Q: What surface of the target does this binder cover?

A: The target is the ribosomal silencing factor RsfS, from Pseudomonadota. The binder, a nanobody, covers a patch of aromatic and leucine side chains on helices and strands, bordered by acidic residues. All structures and outcomes here come from computational prediction and have not been tested experimentally.

Q: The target sequence is: MDSKEFKQFVIDKMEDLKARDIVDIDVSEKSTVTDNMLICSGNSKRHVVSIAQNVVYETKQAGHAPLSVEGQQEGEWVLVDLGEIVVHVMQDDTRDFYQLEKLWS

The starting nanobody is: EVQLVESGGGVVQPGGSLRLSCAASGSSISGAAMAWYRQAPGKQRELVALITHLRLTVSADSVKGRFTISRVNAKDTVYLQMNSLRPEDTALYYCYMKTRPGGEIYEYWGQGTLVTVSS

Folding the sequences together gives this model.
Amino acid sequence: MDSKEFKQFVIDKMEDLKARDIVDIDVSEKSTVTDNMLICSGNSKRHVVSIAQNVVYETKQAGHAPLSVEGQQEGEWVLVDLGEIVVHVMQDDTRDFYQLEKLWS
Amino acid sequence: EVQLVESGGGVVQPGGSLRLSCAASGSSISGAAMAWYRQAPGKQRELVALITHLRLTVSADSVKGRFTISRVNAKDTVYLQMNSLRPEDTALYYCYMKTRPGGEIYEYWGQGTLVTVSS
Repeated sequence: MDSKEFKQFVIDKMEDLKARDIVDIDVSEKSTVTDNMLICSGNSKRHVVSIAQNVVYETKQAGHAPLSVEGQQEGEWVLVDLGEIVVHVMQDDTRDFYQLEKLWS
Repeated sequence: EVQLVESGGGVVQPGGSLRLSCAASGSSISGAAMAWYRQAPGKQRELVALITHLRLTVSADSVKGRFTISRVNAKDTVYLQMNSLRPEDTALYYCYMKTRPGGEIYEYWGQGTLVTVSS
């Protein structure tokens, strides 16, 4: 699966669990490892964790097991590191407060 | 008045280590987002690492595996452990605090501590 196909696969798995407001940020000029940062919102702690767990499960089944997963216990912000893609699943309030898109701009 | 005071900067050889500290006064850090930024001469300020009030951390790719941000809320202090330092890590390092105690956002910056990595 090439990088473009893999990115769409990950987006599809986020959408399968009804992740909201998915944003794709190209960070390839700022990173030699990661090409894209995917950010989305969940409605609750449980929803955030479910979206993240689906991404973890489906990427593992596709032979692209995540390098790490952080934040699952708290469920406010779960980070799934897939290497070339990093996925951030966040509740709305947390996403608004941190403005993750601006942190690296 | 909230103040952030950085310390621990200095001159170190490539491959060396330093630990930066940021002491906050005038406010507790326990509900705040804390971060380290750096600015090298002639470059834009960039995020190095951020730690949430729940201790989730995010780091720039250029420092992943080498730098670790941490916090001790009881001391109102944030740390940056820097290992395997490289000349390109040479910069002025700033502590940053973001908080919203009543829903309104407040941001605070320290004055910075200089890190020089040279042989």

How do they meet?

A: Numbering runs sequentially along each chain, without an antibody scheme. The binder's CDR2 lies across the target's Trp77 and Tyr98, reaching Glu70, Glu74 and Glu76. CDR1 and CDR3 meet the target's Phe97, while the framework touches its Leu103, Trp104 and Ser31. All mutations are in the binder.

Q: His53, in CDR2, hydrogen-bonds to the target's Tyr98. What does H53D do?

A: It is predicted to improve binding and becomes the working design. Asp53 only grazes Tyr98, so the contacts do not explain the gain.

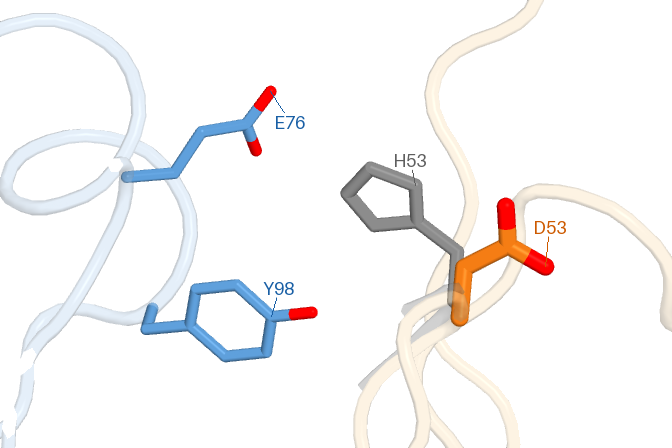
H53D is shown near Glu76 and Tyr98, with the old side chain gray, the new one orange and target residues blue. Dashes in these pictures mark polar contacts in a single prediction; only those that persist from model to model count as bonds in the text.

Q: Next door, Thr52 rests against the target's Trp77 and Tyr98. What about T52S?

A: The predicted gain is large, and the mutation is carried forward. Ser52 keeps both contacts. The binder's Leu50 now meets the target's Leu103, Leu56 reaches Leu79, and the Asp53 backbone hydrogen-bonds to Tyr98, although a salt bridge from binder Lys64 to target Asp81 is lost. Removing a methyl group probably lets CDR2 settle more closely against the aromatic rings.

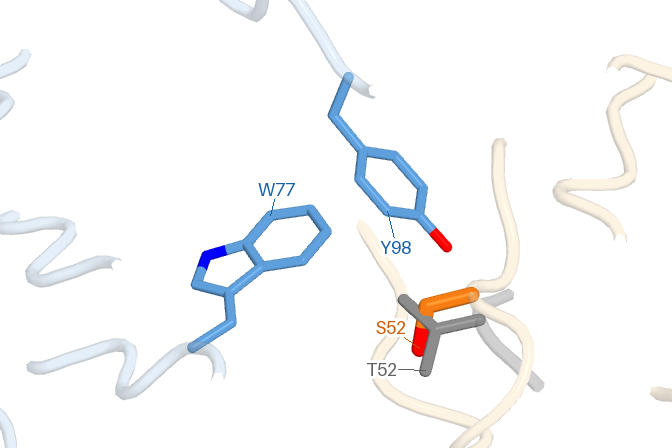
T52S is shown with the target's Trp77 and Tyr98.

Q: Leu50, also in CDR2, sits against the target's Trp77, Tyr98 and Leu103. How does L50M fare?

A: Predicted affinity falls, so leucine stays. Met50 touches both rings but loses Leu103, and new hydrogen bonds from binder Asp61 to target Thr34 do not compensate. Branched leucine seems to fill this space better than a flexible, unbranched chain.

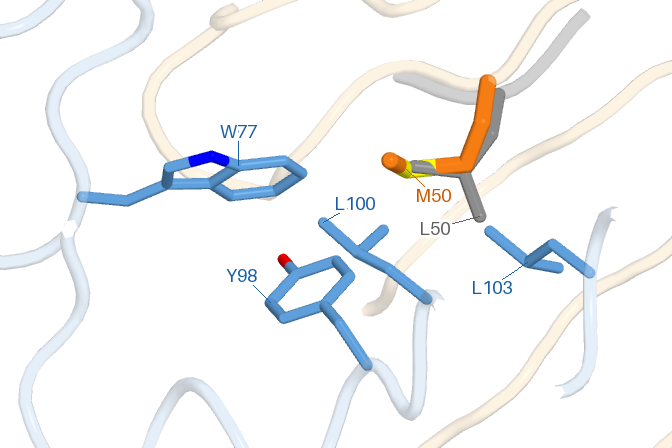
L50M is shown among the target's Trp77, Tyr98 and Leu103.

Q: Consider A33E/L56Y/S59R. Ala33 in CDR1 touches the target's Phe97 and Tyr98. In CDR2, Leu56 touches Glu70, Trp77 and Leu79, and Ser59 brushes Trp104.

A: This mutant is predicted to impair binding severely and is dropped. It has no reliable modelled placement, so its contacts are unknown. A charge against aromatic rings or extra bulk at position 56 could be responsible, but the three mutations cannot be separated.

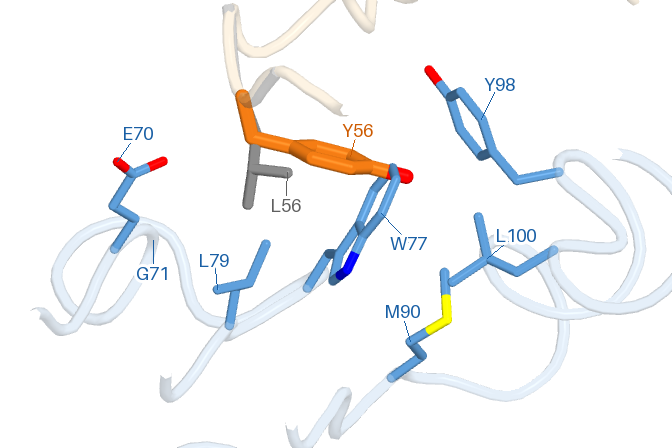
L56Y is overlaid on the earlier design's pose, near the target's Glu70, Trp77 and Leu79.

Q: What if L56V alone shortens that leucine lying against the target's Glu70, Trp77 and Leu79?

A: It is predicted to be harmless, without a gain, and the working design is unchanged. Val56 gives up Glu70 but keeps Trp77 and Leu79, suggesting that the hydrophobic contacts are the useful ones.

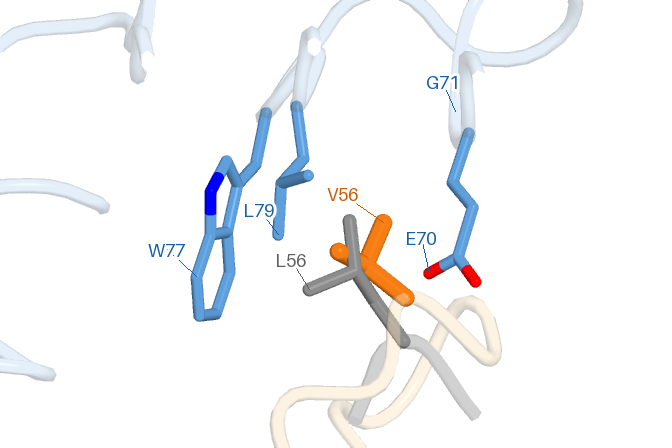
L56V is shown with the target's Glu70, Trp77 and Leu79.

Q: Ser59 has only a glancing contact with the target's Trp104. What happens with S59A?

A: Predicted affinity holds steady, and serine stays. Ala59 touches Trp104 just as lightly, so the hydroxyl appears to add little.

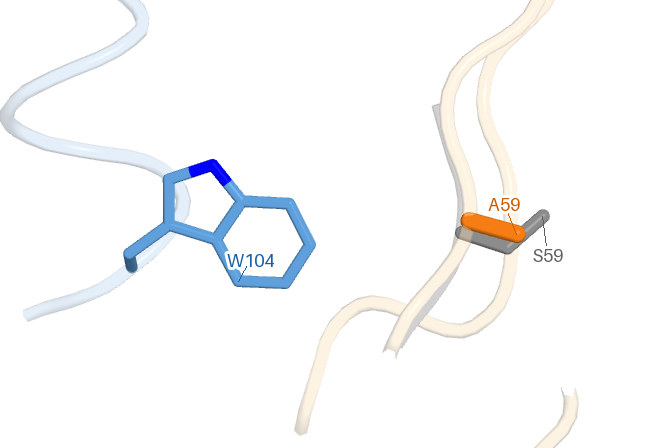
S59A is shown beside the target's Trp104.

Q: In CDR3, Thr99 skims the target's Phe97. What does T99N change?

A: There is no clear predicted gain or loss, and it is not adopted. Asn99 remains at the fringe of Phe97, where exchanging polar side chains probably matters little.

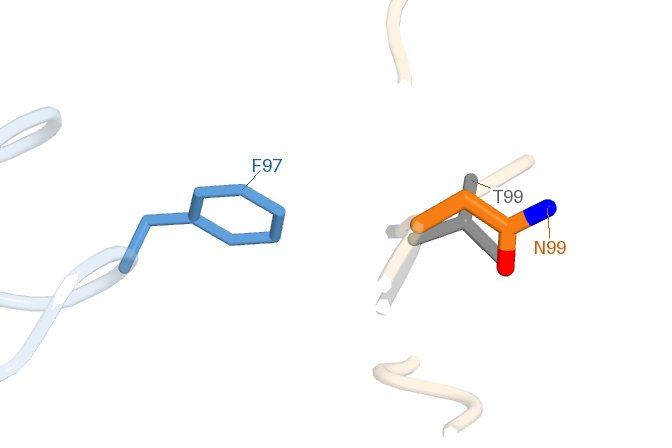
T99N is shown beside the target's Phe97.

Q: Take L54V/L56M/R100K. Leu54 in CDR2 lies against the target's Glu74 and Glu76, and Leu56 against Glu70, Trp77 and Leu79. Arg100 in CDR3 touches Phe97 and hydrogen-bonds to the Asp93 backbone.

A: The combination is predicted to be harmful and is set aside. Val54 loses Glu76, Met56 loses Leu79, and Lys100 loses the Asp93 hydrogen bond. The binder's Asp53 also loses its backbone bond to Tyr98. Restoring the Lys64 salt bridge and separating Asp53 from the like charge of Glu76 apparently cannot offset this, though no single mutation can be blamed.

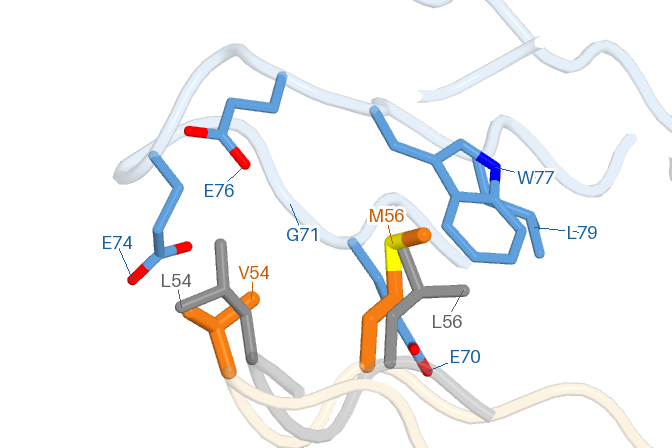
L54V and L56M are shown with the target's Glu70, Glu74, Glu76, Trp77 and Leu79.

Q: And L54E/S59A/R100Y? Here Leu54 starts against the target's Glu74 and Glu76, Ser59 near Trp104, and Arg100 against Phe97 and Asp93.

A: Predicted affinity falls sharply, and the mutant is discarded. No dependable bound arrangement emerges. S59A is neutral alone, so suspicion falls on the other two: Glu54 would face two negative charges, and Tyr100 might not reproduce arginine's hydrogen bond.

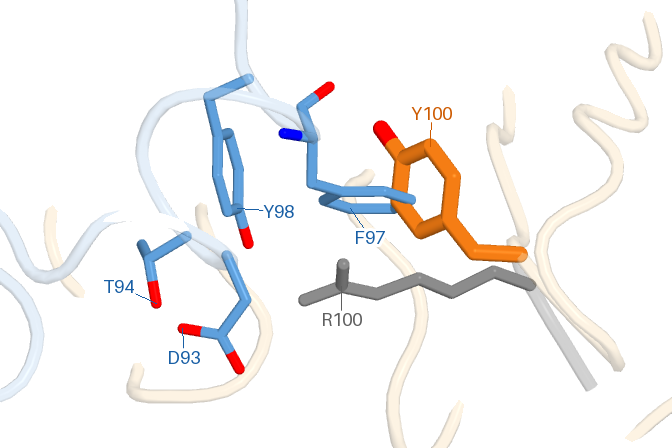
R100Y is overlaid on the earlier design's pose, near the target's Asp93, Phe97 and Tyr98.

Q: What about R100V alone, replacing the arginine that touches the target's Phe97 and bonds to its Asp93 backbone?

A: It brings a predicted loss, so arginine remains. Val100 still meets Phe97, but its side chain cannot donate a hydrogen bond. Arginine's reach and polar tip likely contribute beyond simple packing.

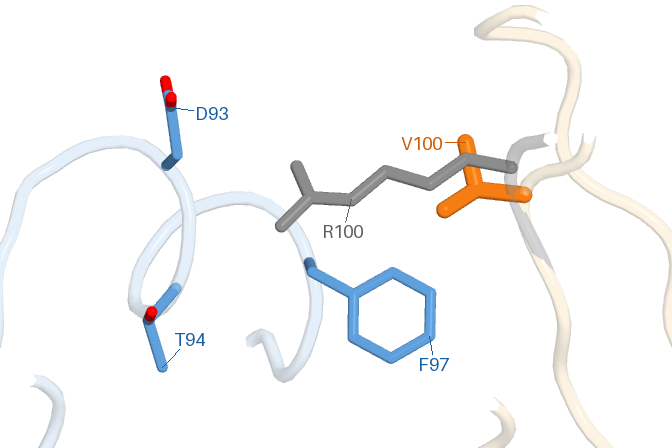
R100V is shown with the target's Asp93, Thr94 and Phe97.

Q: Ala33 nestles against the target's Phe97 and Tyr98. How does A33P do?

A: It is predicted to be very harmful and is not kept. Pro33 touches both rings, but CDR2 loses three contacts: Leu50 with the target's Leu103, Leu54 with Glu76, and Leu56 with Leu79. Proline's bulk or constrained backbone may shift how the whole binder sits.

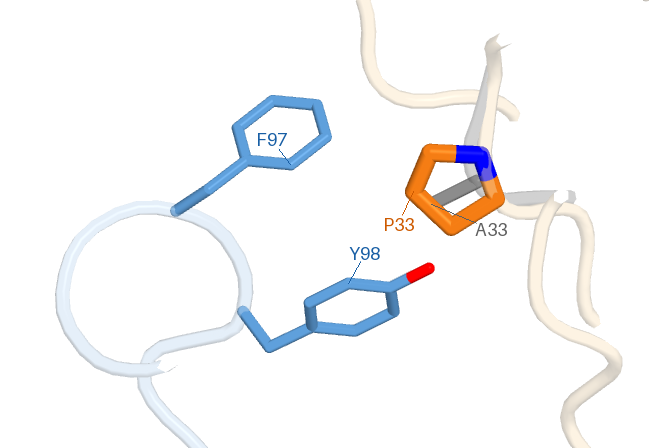
A33P is shown with the target's Phe97 and Tyr98.

Q: S59G removes the side chain that brushes the target's Trp104. What follows?

A: Predicted binding is about the same, and serine stays. Gly59 remains marginally in touch with Trp104, and the salt bridge from binder Lys64 to target Asp81 returns without evident benefit.

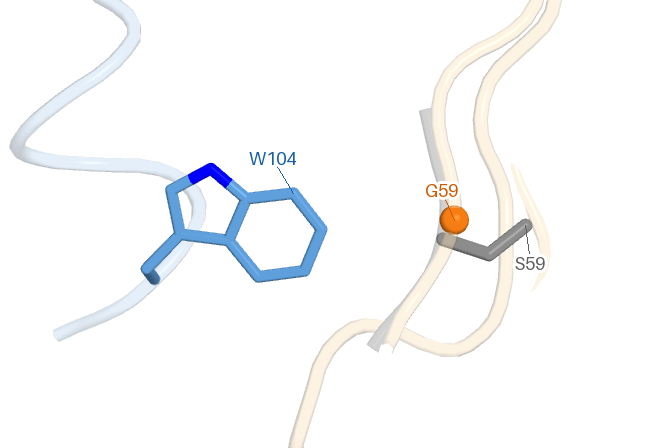
S59G is shown beside the target's Trp104.

Q: L50F puts a ring where leucine meets the target's Trp77, Tyr98 and Leu103. What is the result?

A: A large predicted loss rules it out. The mutant cannot be placed on the target with confidence. Phenylalanine is hydrophobic, but may be too broad and rigid for this space.

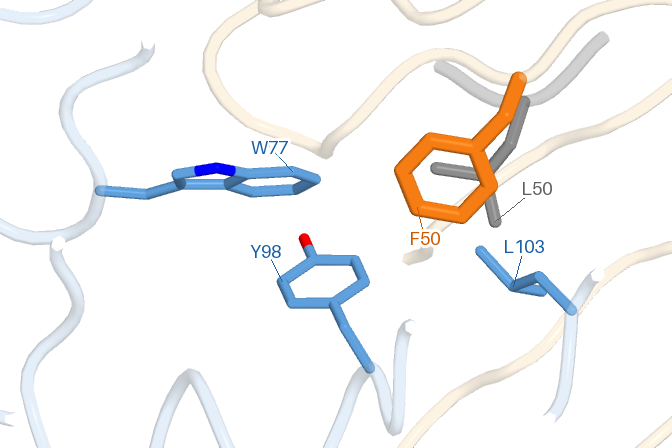
L50F is shown among the target's Trp77, Tyr98 and Leu103.

Q: T99E adds a charge where threonine skims the target's Phe97. Does that matter?

A: It is predicted to be harmless but no help, so threonine remains. Glu99 also scarcely reaches Phe97, consistent with a position largely outside the interface.

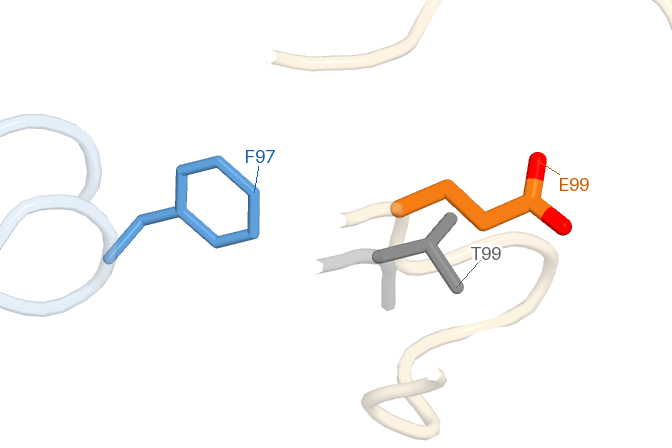
T99E is shown beside the target's Phe97.

Q: What does L50G do, removing the leucine side chain from between the target's Trp77, Tyr98 and Leu103?

A: It is predicted to impair binding greatly, and leucine is retained. The modelled arrangement becomes uncertain. Glycine probably leaves a cavity; together with methionine and phenylalanine, it suggests that both size and shape matter here.

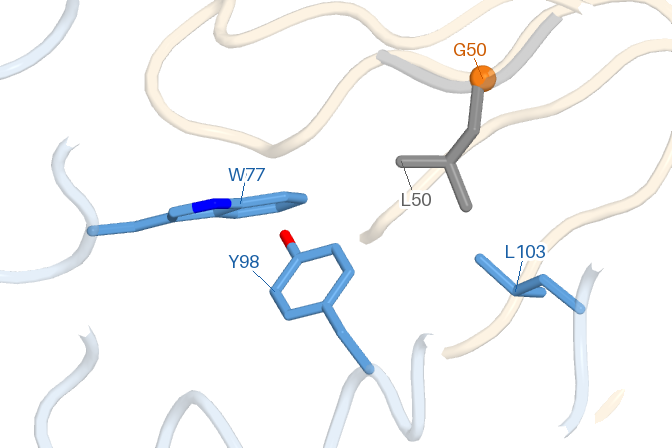
L50G is overlaid on the earlier design's pose, among the target's Trp77, Tyr98 and Leu103.

Q: Ile105, in CDR3, leans on the target's Phe97. What about I105T?

A: Predicted affinity is essentially unchanged, as is the working design. Thr105 makes no consistent contact with the target, so this part of the packing around Phe97 seems dispensable.

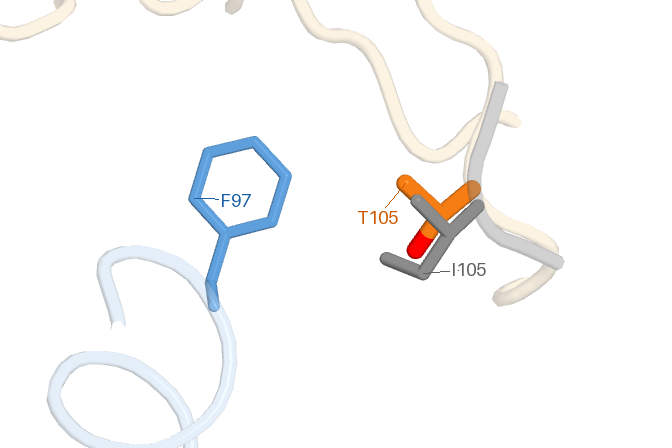
I105T is shown near the target's Phe97.

Q: Consider L54K/L56V/S59A. Leu54 touches the target's Glu74 and Glu76, Leu56 touches Glu70, Trp77 and Leu79, and Ser59 brushes Trp104.

A: Predicted affinity rises, and all three mutations enter the working design. Lys54 lies against both glutamates and forms a salt bridge with Glu76. Val56 keeps Trp77 and Leu79, and Ala59 still grazes Trp104. The binder's Thr57 gains a hydrogen bond to Glu70, and Lys64 again pairs with Asp81. Since L56V and S59A are each neutral alone, a positive charge on this acidic edge is the likeliest cause, though L54K is never tested by itself.

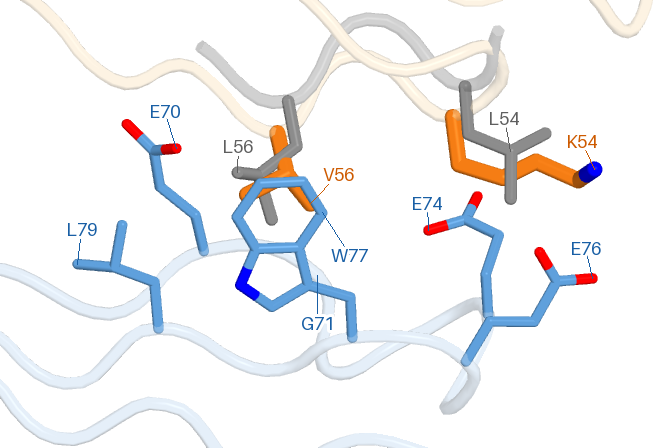
L54K and L56V are shown with the target's Glu70, Glu74, Glu76, Trp77 and Leu79.

Q: How about S52T/K54Y/V56L? Ser52 meets the target's Trp77 and Tyr98, Lys54 touches Glu74 and pairs with Glu76, and Val56 meets Trp77 and Leu79.

A: The predicted loss is large, and none is kept. Thr52 retains both rings, Tyr54 touches the glutamates without a salt bridge, and Leu56 holds only Trp77. The binder's Leu50 loses Trp77, while Asp53 is no longer close to Glu76. Restoring the methyl at position 52 and removing the charge at 54 may both contribute.

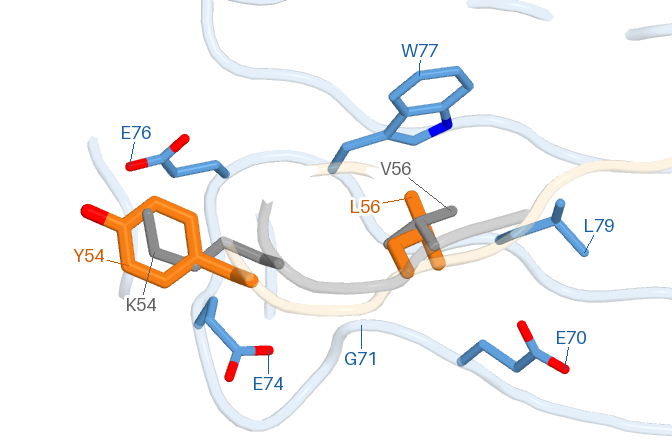
K54Y and V56L are shown with the target's Glu70, Glu74, Glu76, Trp77 and Leu79.

Q: Asp53 sits near the like charge of the target's Glu76, and its backbone bonds to Tyr98. What does D53V do?

A: It is predicted to impair binding, so aspartate stays. Val53 keeps the backbone bond and removes the charge repulsion, and the binder's Arg100 gains a salt bridge to the target's Asp93. These contacts do not account for the loss. Aspartate might favor the loop's shape, which would fit its advantage over histidine too.

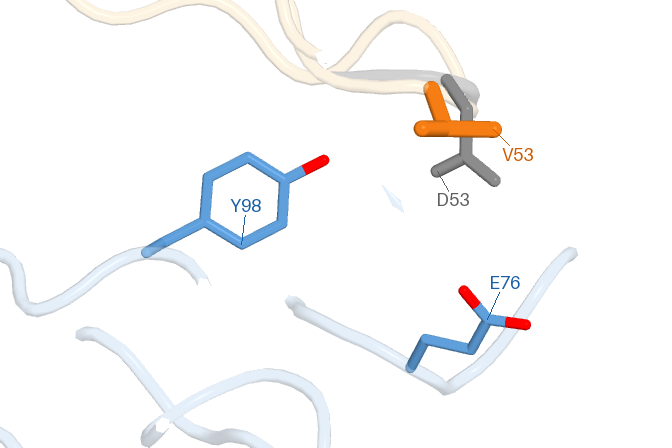
D53V is shown with the target's Glu76 and Tyr98.

Q: Which design comes out best overall?

A: The one carrying T52S/H53D/L54K/L56V/S59A, with a confidently modelled interface and a large predicted gain over the start.

Its sequence is: EVQLVESGGGVVQPGGSLRLSCAASGSSISGAAMAWYRQAPGKQRELVALISDKRVTVAADSVKGRFTISRVNAKDTVYLQMNSLRPEDTALYYCYMKTRPGGEIYEYWGQGTLVTVSS

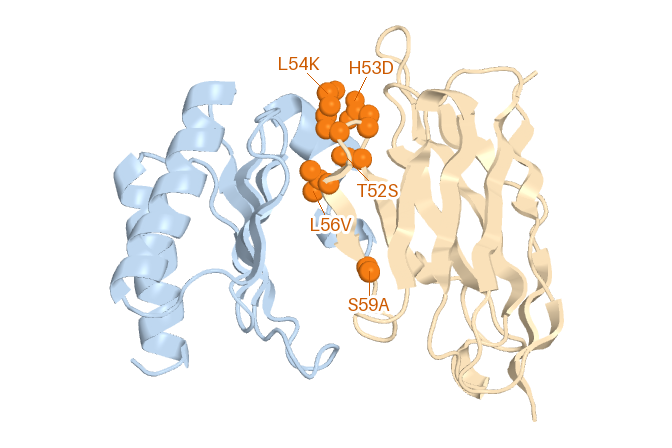
The final complex is shown with the target pale blue, the binder pale orange and side chains that differ from the start as orange spheres.

Q: What does this target want from a binder?

A: The predictions favor a close fit to its Trp77, Phe97, Tyr98 and Leu103. On the binder, that means leucine at 50, small serine at 52, alanine rather than proline at 33, and valine or leucine at 56, reaching the target's Leu79. Binder Leu47 and Val58 cover Trp104, and Lys98 bonds to the Phe97 backbone, though these three are never varied.

Around that core, the predictions favor aspartate at binder position 53, arginine at 100 reaching the target's Asp93, and probably lysine at 54 facing Glu74 and Glu76. Binder positions 59, 99 and 105 tolerate the single mutations tried. They argue against enlarging or emptying position 50, adding a methyl at 52 and, less certainly, placing a negative charge at 54 against the target's acidic edge.